Study Problems: A Nanobody on a Helical Metal-Sensor Protein

The chemical problem here is a surface of two minds. The target, a bacterial periplasmic heavy metal sensor (possibly one domain of it), offers helices lined with leucine, isoleucine and valine, but glutamine, lysine and histidine sit among them. A binder must cover the greasy patches without stranding the polar groups. The binder is a nanobody, and its three CDR loops do most of the work. Everything below is computed, structures and outcomes alike: the verdicts come from a model's own scoring of the interface, and nothing has been measured.

Target sequence: MQQQRTIGLKPEQRTTITRAIQEFQTKVLDLQWQMQDETQRLTELLDKPAVDQTAALAQIDKLLAVERDVKRAHIGLLIQIKNNLTADQQARLRQVSSP

Starting nanobody sequence: QVQLVESGGGPVEAGGSLRLSCAASGRTLSIYAIAWFRQAPGKEREFLSVLEWYLGSTSIADSVKGRFTMSRDPAKITVYLQMNGLKPEDTAVYYCAALLPQNIFLIGEPSGYDDWGQGTQVTVSS

Predicted starting complex, target first:
């Protein structure tokens, strides 16, 4: 394994990236609660002896929307970080992950 | 807080195969990546592979490339390490660990991972 080397972030880069990470963390915590609530609602619908298919599929759509929002939050954060790095800093980051 | 549980270790003969599993629970939506490490007796933890959960991309350490592959089950927060062509030098405790976004610059470093499983022993006999 090749150890990650120091990226060399300047103070203004650290400030911007830290803010983006904090906003991401708040959003994902909200989505975590949403996912738990919507999953519980689906479980309740499916546990009935006679399952209402229309309601259950609508509930699946809500879960898929939460999953979409989580993926967008993660990819959005990655883009914000990448766009705040110089090409050299991006190259150092790639040493751990083989794109 | 993320809880991780490894399974699938055990004794295996040289040349054999094992598939390790790592199940994540807790506040899993914040996980950026899940990685596999191993630690042989008297050695430091060695990075083996990482999967960036939402990108779906994987990276494998050169030392095990071609023999080990990493995958996931998206219906569960679970990752796998498929280990083929096992050798006695692969004998170690295998750990999975979760990376949170604040540590993205440490993705290949054990110090970047705050949530670790208990480990599962793999013992490869000749």
């Amino acid at each position: 394994m090749q150890q990650q080397r120091t990226i060399g972030l300047k103070p203004e880069q650290r400030t911007t990236i830290t803010r983006a990470i904090q906003e991401f963390q708040t959003k994902v915590l909200d989505l975590q609660w949403q996912m738990q609530d919507e999953t519980q609602r689906l479980t309740e619908l499916l546990d009935k002896p006679a399952v209402d298919q229309t309601a259950a599929l609508a509930q699946i759509d809500k879960l898929l929307a939460v999953e979409r929002d989580v993926k967008r939050a993660h990819i959005g954060l990655l883009i914000q970080i990448k766009n705040n790095l110089t090409a050299d800093q991006q190259a150092r980051l790639r040493q751990v992950s083989s794109p | 807080q993320v809880q991780l549980v490894e399974s699938g270790g055990g004794p295996v003969e040289a040349g054999g195969s094992l598939r390790l599993s790592c199940a994540a629970s807790g506040r899993t939506l914040s996980i950026y990546a899940i990685a596999w490490f191993r630690q042989a007796p008297g050695k430091e933890r060695e990075f083996l592979s990482v999967l960036e959960w939402y990108l779906g991309s994987t990276s494998i350490a050169d030392s095990v490339k071609g023999r080990f592959t990493m995958s996931r089950d998206p219906a569960k927060i679970t990752v796998y390490l498929q280990m083929n062509g096992l050798k006695p030098e692969d004998t170690a405790v295998y750990y999975c660990a979760a990376l949170l976004p604040q540590n993205i610059f440490l993705i290949g470093e054990p110090s970047g991972y705050d949530d670790w499983g208990q480990g599962t022993q793999v013992t490869v006999s000749s």

Numbering runs sequentially along each chain, not by an antibody scheme. Each mutant is compared with the parent sequence, meaning the best design so far.

1. Problem: If the binder carried E52Q + Q102L + L106S, would its binding to the target get stronger?
Solution: No, it is predicted to weaken. In the parent sequence, Q102 in CDR3 packs against the target's I21 and hydrogen-bonds to its Q25. L102 makes only light contact there, probably because a leucine side chain cannot hydrogen-bond. S106 gains packing on the target's Q3, while position 52 gives up a faint touch on S97. The three changes are not separated. The parent sequence stays.

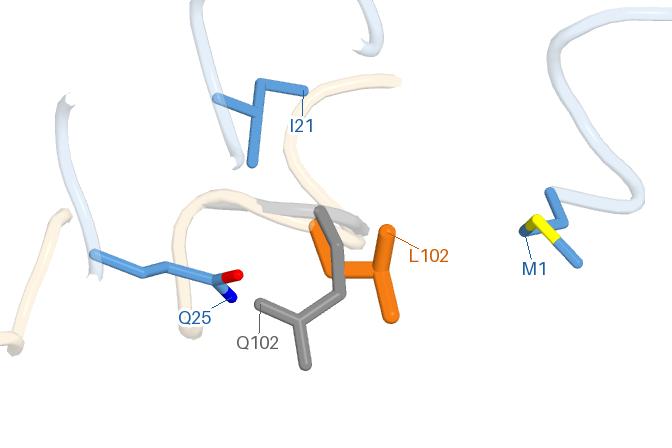
Close-up of Q102L near the target's M1, I21 and Q25, with the old side chain in gray, the new one in orange and the target's residues in blue. Only one of the repeated predictions is pictured each time, with dashes for its possible hydrogen bonds; the text counts only contacts that most of the models share.

2. Problem: Would you expect Y54G + S59L + F105V + G108M to loosen this binder's hold on the target?
Solution: Yes, the predicted hold loosens greatly. The model settles on no trustworthy placement, so only the old contacts can be read. Y54 in CDR2 lies on the target's V70, K71 and H74, and F105 in CDR3 fills a pocket of I7, L9, L85 and L93. Both lose their aromatic ring, which likely leaves these surfaces less covered. The share of each change is unknown, and the parent sequence stays.

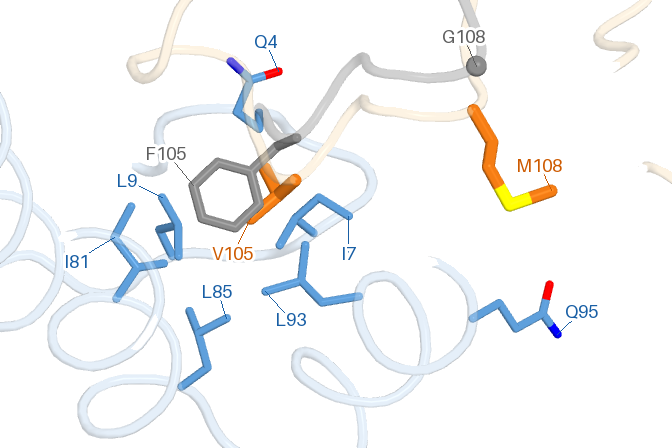
Close-up of F105V and G108M beside the target's I7, L9, L85 and L93.

3. Problem: Estimate whether S30F + L106Y improves, impairs or maintains binding.
Solution: It likely improves binding, by a clear predicted margin. S30 in CDR1 only grazes the target's V28 and H74, whereas F30 packs on its Q25, V28 and L29. A large aromatic ring plausibly covers this partly greasy patch better than a small polar serine. Y106 in CDR3 still makes only light contact, and the binder's L29 loses its packing on the target's L31. Both changes enter the parent sequence.

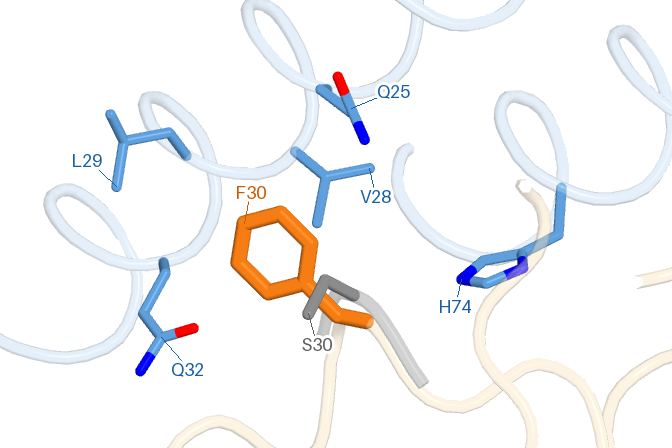
Close-up of S30F near the target's Q25, V28 and L29.

4. Problem: Judge the Y32R + L55I + P101I mutant: does binding to the target drop?
Solution: Yes, the prediction drops sharply, and no reliable pose emerges. Before the changes, Y32 in CDR1 lightly meets the target's H74 and L78, L55 in CDR2 packs on I75 and L78, and P101 in CDR3 packs on F24 and L77. Arginine's positive charge is a plausible misfit in so greasy a neighborhood, though the other two changes may share the blame. The parent sequence stays.

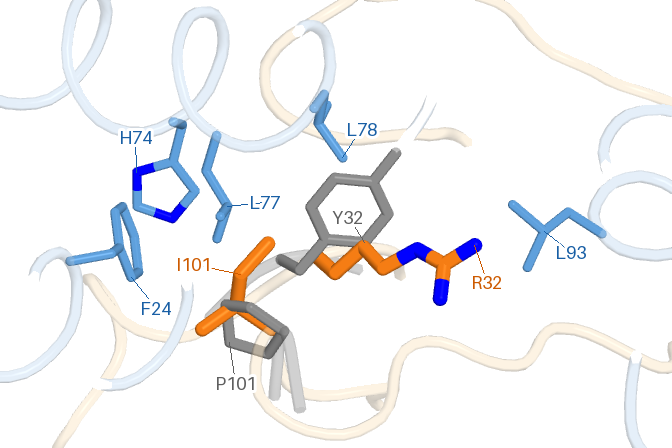
Close-up of Y32R and P101I around the target's F24, H74, L77 and L78.

5. Problem: Where does the Y32F + P110E mutant stand relative to the parent sequence in binding the target?
Solution: About level with it, by prediction. F32 packs on the target's F24, H74, L77 and L78, where Y32 only brushed H74 and L78. Elsewhere, I104 gains packing on L78 and I81, but P101 loses L77 and Q102 loses I21. These losses may offset the gains. Position 110 has no steady contact either way. The parent sequence keeps Y32 and P110.

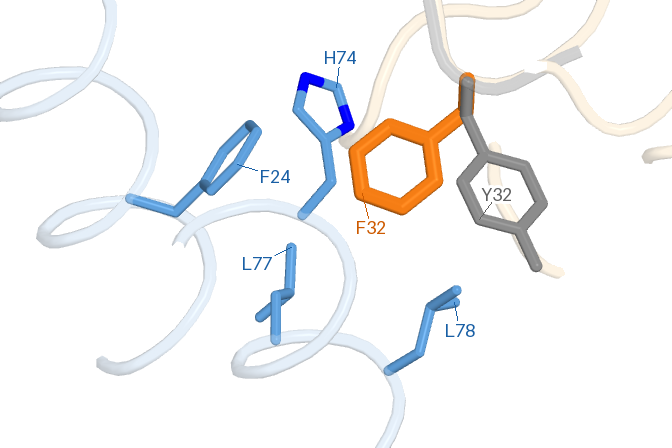
Close-up of Y32F near the target's F24, H74, L77 and L78.

6. Problem: Would the L29P + L55V mutant hurt the binder's grip on the target?
Solution: Yes, it is predicted to weaken binding severely, with no dependable pose. The binder's L29, in CDR1, packs on the target's Q32 and V70, and its backbone hydrogen-bonds to H74. Proline's ring restricts the backbone, which may disturb this stretch. L55V also trims a side chain that packs on I75 and L78, so the fault cannot be assigned. The parent sequence stays.

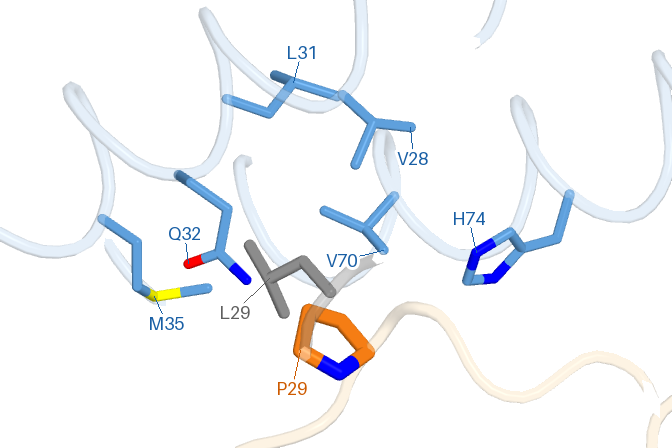
Close-up of L29P near the target's Q32, V70 and H74.

7. Problem: If the binder carried F30N + Y54D + Y106T, would its binding to the target get stronger?
Solution: No, it is predicted to become far weaker, and the model cannot place the mutant with confidence. F30 had covered the target's Q25, V28 and L29, Y54 had covered V70, K71 and H74, and Y106 had grazed Q4 and V96. All three changes replace an aromatic ring with a small polar or charged group, a likely loss of nonpolar cover. Which matters most is not shown. The parent sequence stays.

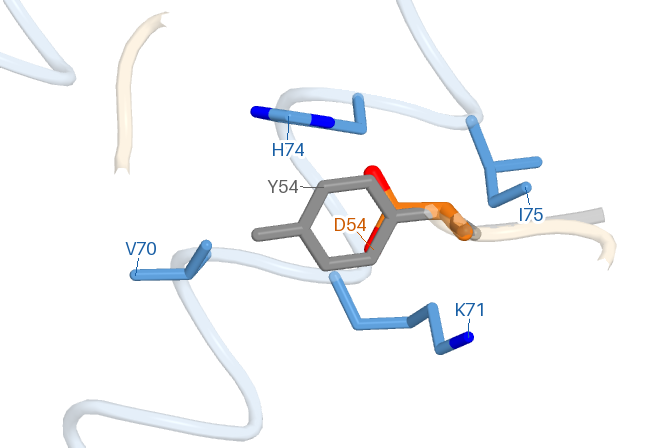
Close-up of Y54D beside the target's V70, K71 and H74.

8. Problem: Would you expect Y54H + Y106E to loosen this binder's hold on the target?
Solution: No, the predicted hold is about unchanged. H54 gives up the target's V70 but still packs on K71 and H74, and its backbone hydrogen-bonds to K71. Histidine is also an aromatic ring, which may be why it can stand in for tyrosine. E106 packs on the target's Q3 in place of Y106's light touches on Q4 and V96. The parent sequence keeps both tyrosines.

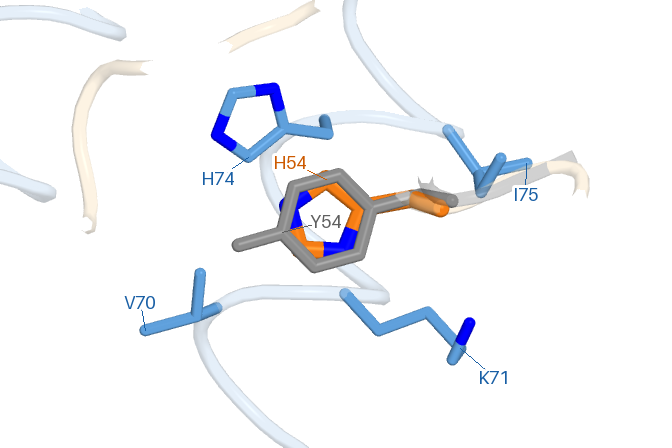
Close-up of Y54H near the target's V70, K71 and H74.

9. Problem: Estimate whether L29F + Y32F + L100G + P110E improves, impairs or maintains binding.
Solution: It likely improves binding, again by a clear predicted margin. The binder's F29 packs on the target's L31, Q32, M35, V66 and V70, well beyond what L29 reached, and its backbone hydrogen-bonds to Q32 and H74. The larger ring probably covers more greasy surface. F32 again packs on F24, H74, L77 and L78, but Y32F + P110E alone was about neutral, so L29F or L100G likely matters here. Positions 100 and 110 lack steady contacts. All four changes are carried forward.

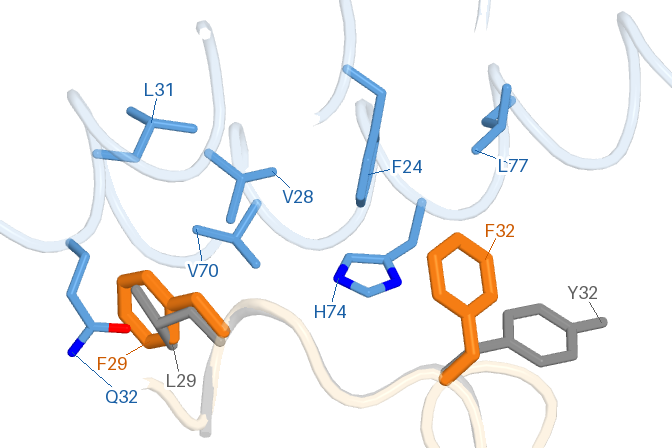
Close-up of L29F and Y32F among the target's F24, L31, Q32, V70, H74 and L77.

10. Problem: Judge the I31L + Y106R mutant: does binding to the target drop?
Solution: Yes, the prediction drops by a large amount. The side chain of Y106 had hydrogen-bonded to the backbone of the target's Q2 and Q3 and packed on both; R106 keeps only packing on Q3. Meanwhile L31 in CDR1 gains a backbone hydrogen bond to H74. The lost bonds may contribute, but these contacts do not explain so big a fall. The parent sequence stays.

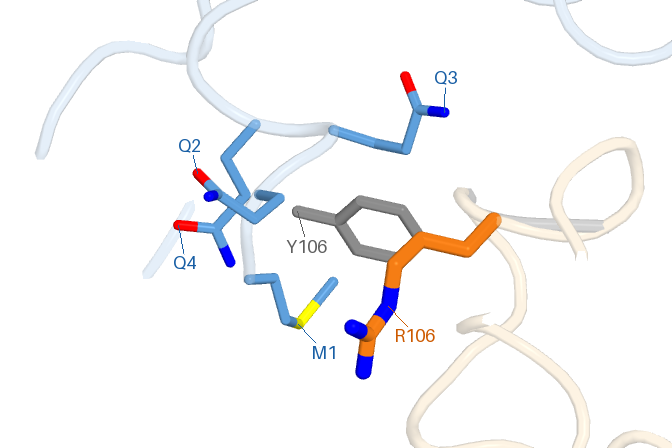
Close-up of Y106R near the target's M1, Q2, Q3 and Q4.

11. Problem: Where does the E52Q + I104L mutant stand relative to the parent sequence in binding the target?
Solution: Ahead of it, by a clear predicted margin. The contacts do not say why: L104 in CDR3 keeps its packing on the target's L78 but loses I81, and position 52 in CDR2 has no steady contact before or after. Leucine and isoleucine are equally greasy, so the local chemistry barely changes. Both changes join the parent sequence.

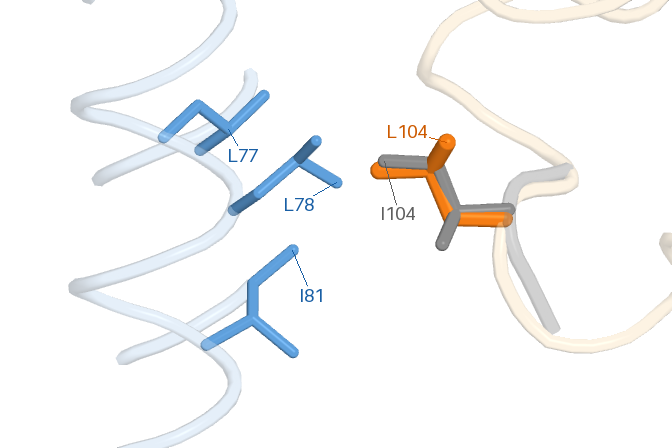
Close-up of I104L near the target's L77, L78 and I81.

12. Problem: Would the F30S + E109I mutant hurt the binder's grip on the target?
Solution: Yes, it is predicted to weaken binding severely, and the pose is unreliable. F30 covers the target's Q25, V28 and L29, and E109 in CDR3 packs on and hydrogen-bonds to Q3. Serine is likely too small to replace the ring, while isoleucine's side chain cannot hydrogen-bond. The two effects are not separated. The parent sequence stays.

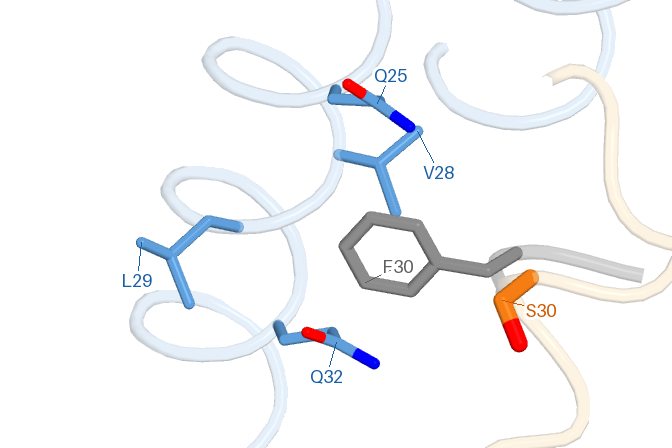
Close-up of F30S beside the target's Q25, V28 and L29.

13. Problem: If the binder carried R27K + F32R + F105G, would its binding to the target get stronger?
Solution: No, it is predicted to become far weaker, with no pose to trust. F105 had packed on the target's I7, L9, I17, I81, L85 and L93, and F32 on F24, H74, L77 and L78. Glycine has no side chain to fill the first site, and arginine brings charge to the second; either could plausibly do harm. R27 had only grazed the target's L29 and Q32. The parent sequence stays.

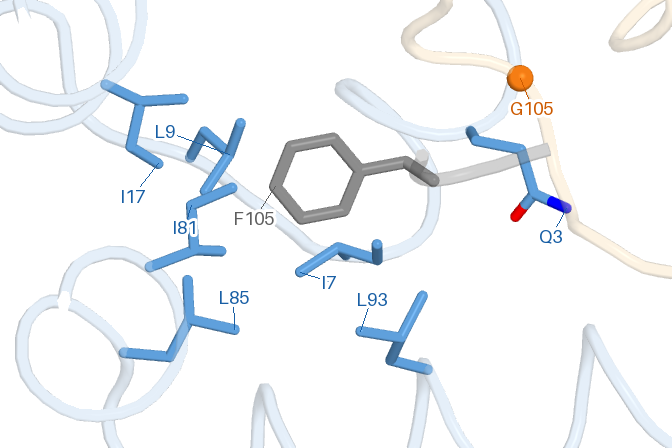
Close-up of F105G, laid onto the earlier design's pose, near the target's I7, L9, I17, I81, L85 and L93.

14. Problem: Would you expect G26F + F105Q + E109D to loosen this binder's hold on the target?
Solution: Yes, the predicted hold loosens greatly, and the whole pose shifts. Q105 keeps the target's I7 and L9 but loses I17, I81, L85 and L93, perhaps because a polar side chain suits that greasy pocket poorly. D109 moves from Q3 to R5, and F26 only skims H74. F29 also loses L31 and M35. New contacts, such as a Q52 side-chain hydrogen bond to the backbone of L93, do not compensate. The parent sequence stays.

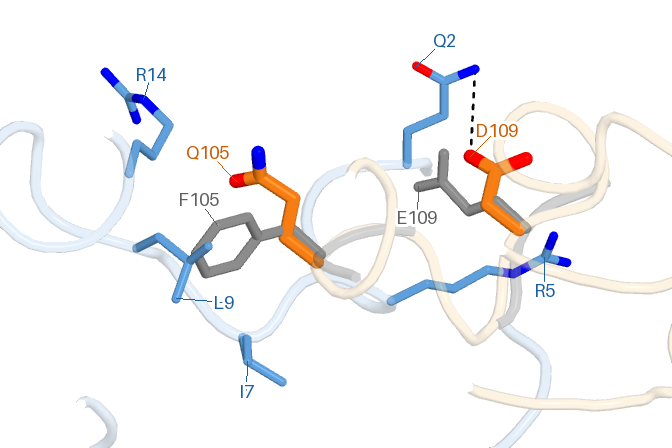
Close-up of F105Q and E109D near the target's R5, I7 and L9, with the old binder laid onto the new pose.

15. Problem: Estimate whether I31L + Y54F + Y106D improves, impairs or maintains binding.
Solution: It likely impairs binding, and badly, with no firm pose predicted. Y54 had packed on the target's V70, K71 and H74; the side chain of Y106 had hydrogen-bonded to the backbone of M1 and packed on M1 and Q3. Y54F removes only a hydroxyl, whereas Y106D replaces a ring with a negative charge, perhaps the harsher change. Nothing here isolates either one, or I31L. The parent sequence stays.

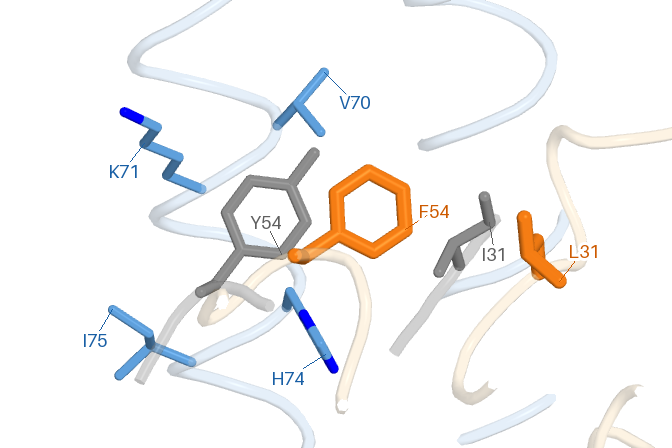
Close-up of Y54F and I31L near the target's V70, K71 and H74.

16. Problem: Judge the F30E + L55N mutant: does binding to the target drop?
Solution: Yes, the prediction drops sharply, and the model finds no convincing pose. F30 had covered the target's Q25, V28 and L29, and L55 had packed on I75 and L78. Both replacements set a charged or polar group against largely greasy surface, a likely mismatch, though their shares are unknown. The parent sequence stays.

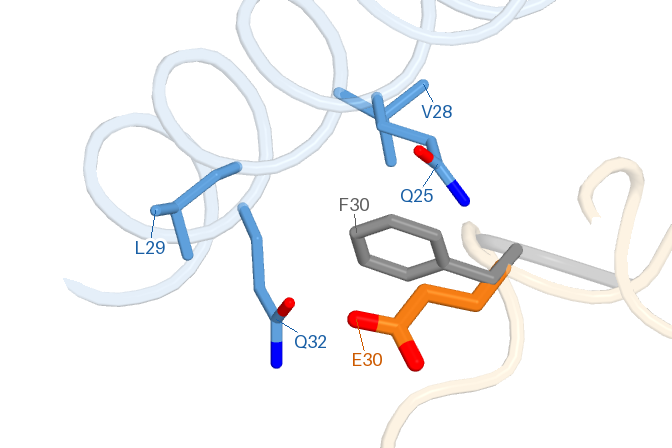
Close-up of F30E near the target's Q25, V28 and L29.

17. Problem: Where does the Y54L + F105Y mutant stand relative to the parent sequence in binding the target?
Solution: Far behind it, by prediction, and without a confident placement. Y54L keeps a greasy side chain over the target's V70, K71 and H74 but loses the ring. F105Y keeps the ring but adds a polar hydroxyl where F105 had met I7, L9, I17, I81, L85 and L93, which may be unwelcome. The pairing hides which change costs more. The parent sequence stays.

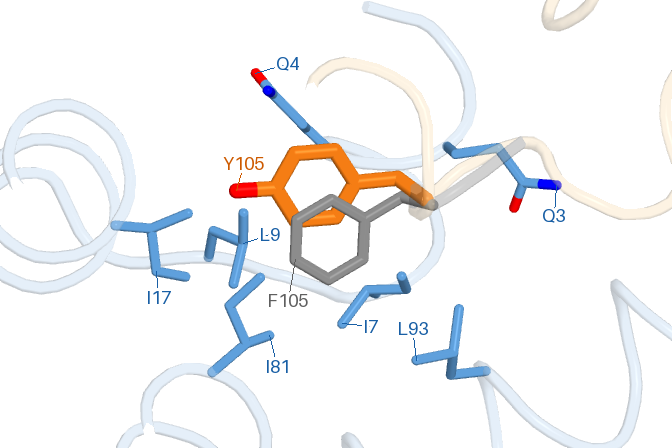
Close-up of F105Y, laid onto the earlier design's pose, near the target's I7, L9, I17, I81 and L93.

18. Problem: Would the F30Y + F105N mutant hurt the binder's grip on the target?
Solution: Yes, it is predicted to weaken binding severely, with the pose again unresolved. N105 is small and polar where F105 had filled the pocket of I7, L9, I17, I81, L85 and L93, a plausible cause. F30Y is the milder swap over the target's Q25, V28 and L29, but its own effect cannot be read from this pair. The parent sequence stays.

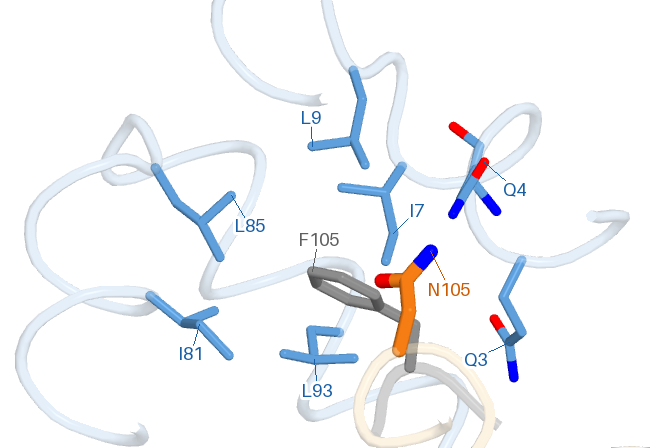
Close-up of F105N, laid onto the earlier design's pose, near the target's I7, L9, I81, L85 and L93.

19. Problem: If the binder carried I34M + E109D + D114N, would its binding to the target get stronger?
Solution: Yes, it is predicted to get clearly stronger. The contacts offer little explanation: D109 loses the packing and hydrogen bond that E109 made with the target's Q3, and positions 34 and 114 have no steady contact before or after. The one visible gain is V50 in CDR2 packing on P99. All three changes enter the parent sequence.

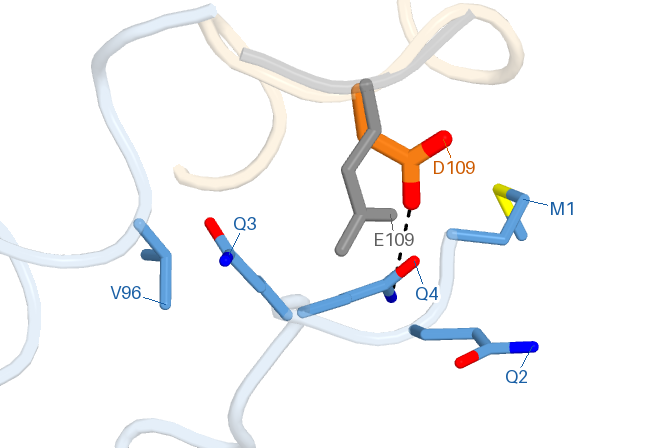
Close-up of E109D near the target's Q2, Q3, Q4 and V96.

This last mutant is the best design overall, predicted to be far better than the starting nanobody.

Final nanobody sequence: QVQLVESGGGPVEAGGSLRLSCAASGRTFFIFAMAWFRQAPGKEREFLSVLQWYLGSTSIADSVKGRFTMSRDPAKITVYLQMNGLKPEDTAVYYCAALGPQNLFYIGDESGYNDWGQGTQVTVSS

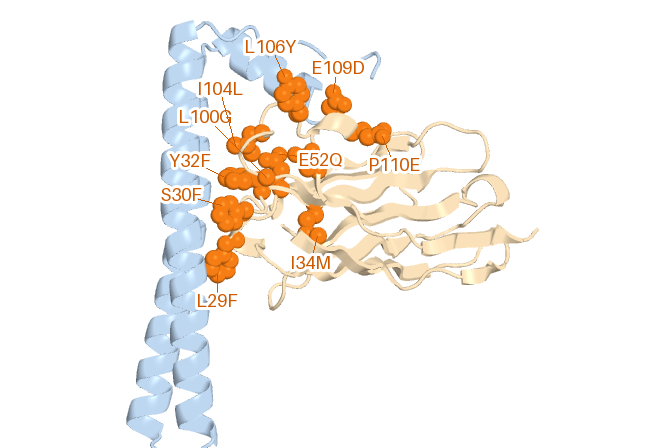
The whole final complex, with the target in pale blue, the binder in pale orange and the side chains that differ from the start as orange spheres.

What does this target want from a binder? The predictions favor aromatic rings at a few CDR positions. At 105, phenylalanine fills the pocket of the target's L9, I17, I81, L85 and L93; valine, glycine, glutamine, tyrosine and asparagine all appear only in much weaker mutants. At 30, phenylalanine covers Q25, V28 and L29, and asparagine, serine, glutamate and tyrosine fare just as badly. Phenylalanine at 29 suits L31, Q32, M35 and V70. Position 32 accepts tyrosine or phenylalanine, but arginine appears only in failures. At 54, tyrosine serves V70, K71 and H74, and histidine seems tolerated.

Leucine at 55 and proline at 101 are best kept, since every mutant that alters them falls far behind. Glutamine at 102 also looks worth keeping, on the evidence of one weaker mutant. Position 106 is less clear: tyrosine and glutamate are acceptable, while serine, threonine, arginine and aspartate sit in losing sets. Aspartate at 109 appears in both a strong and a poor mutant, so it decides little by itself.

Above all, avoid placing charged or small polar side chains against the greasy patches. These lessons stay provisional, because every mutant combined several changes and no position was tested alone.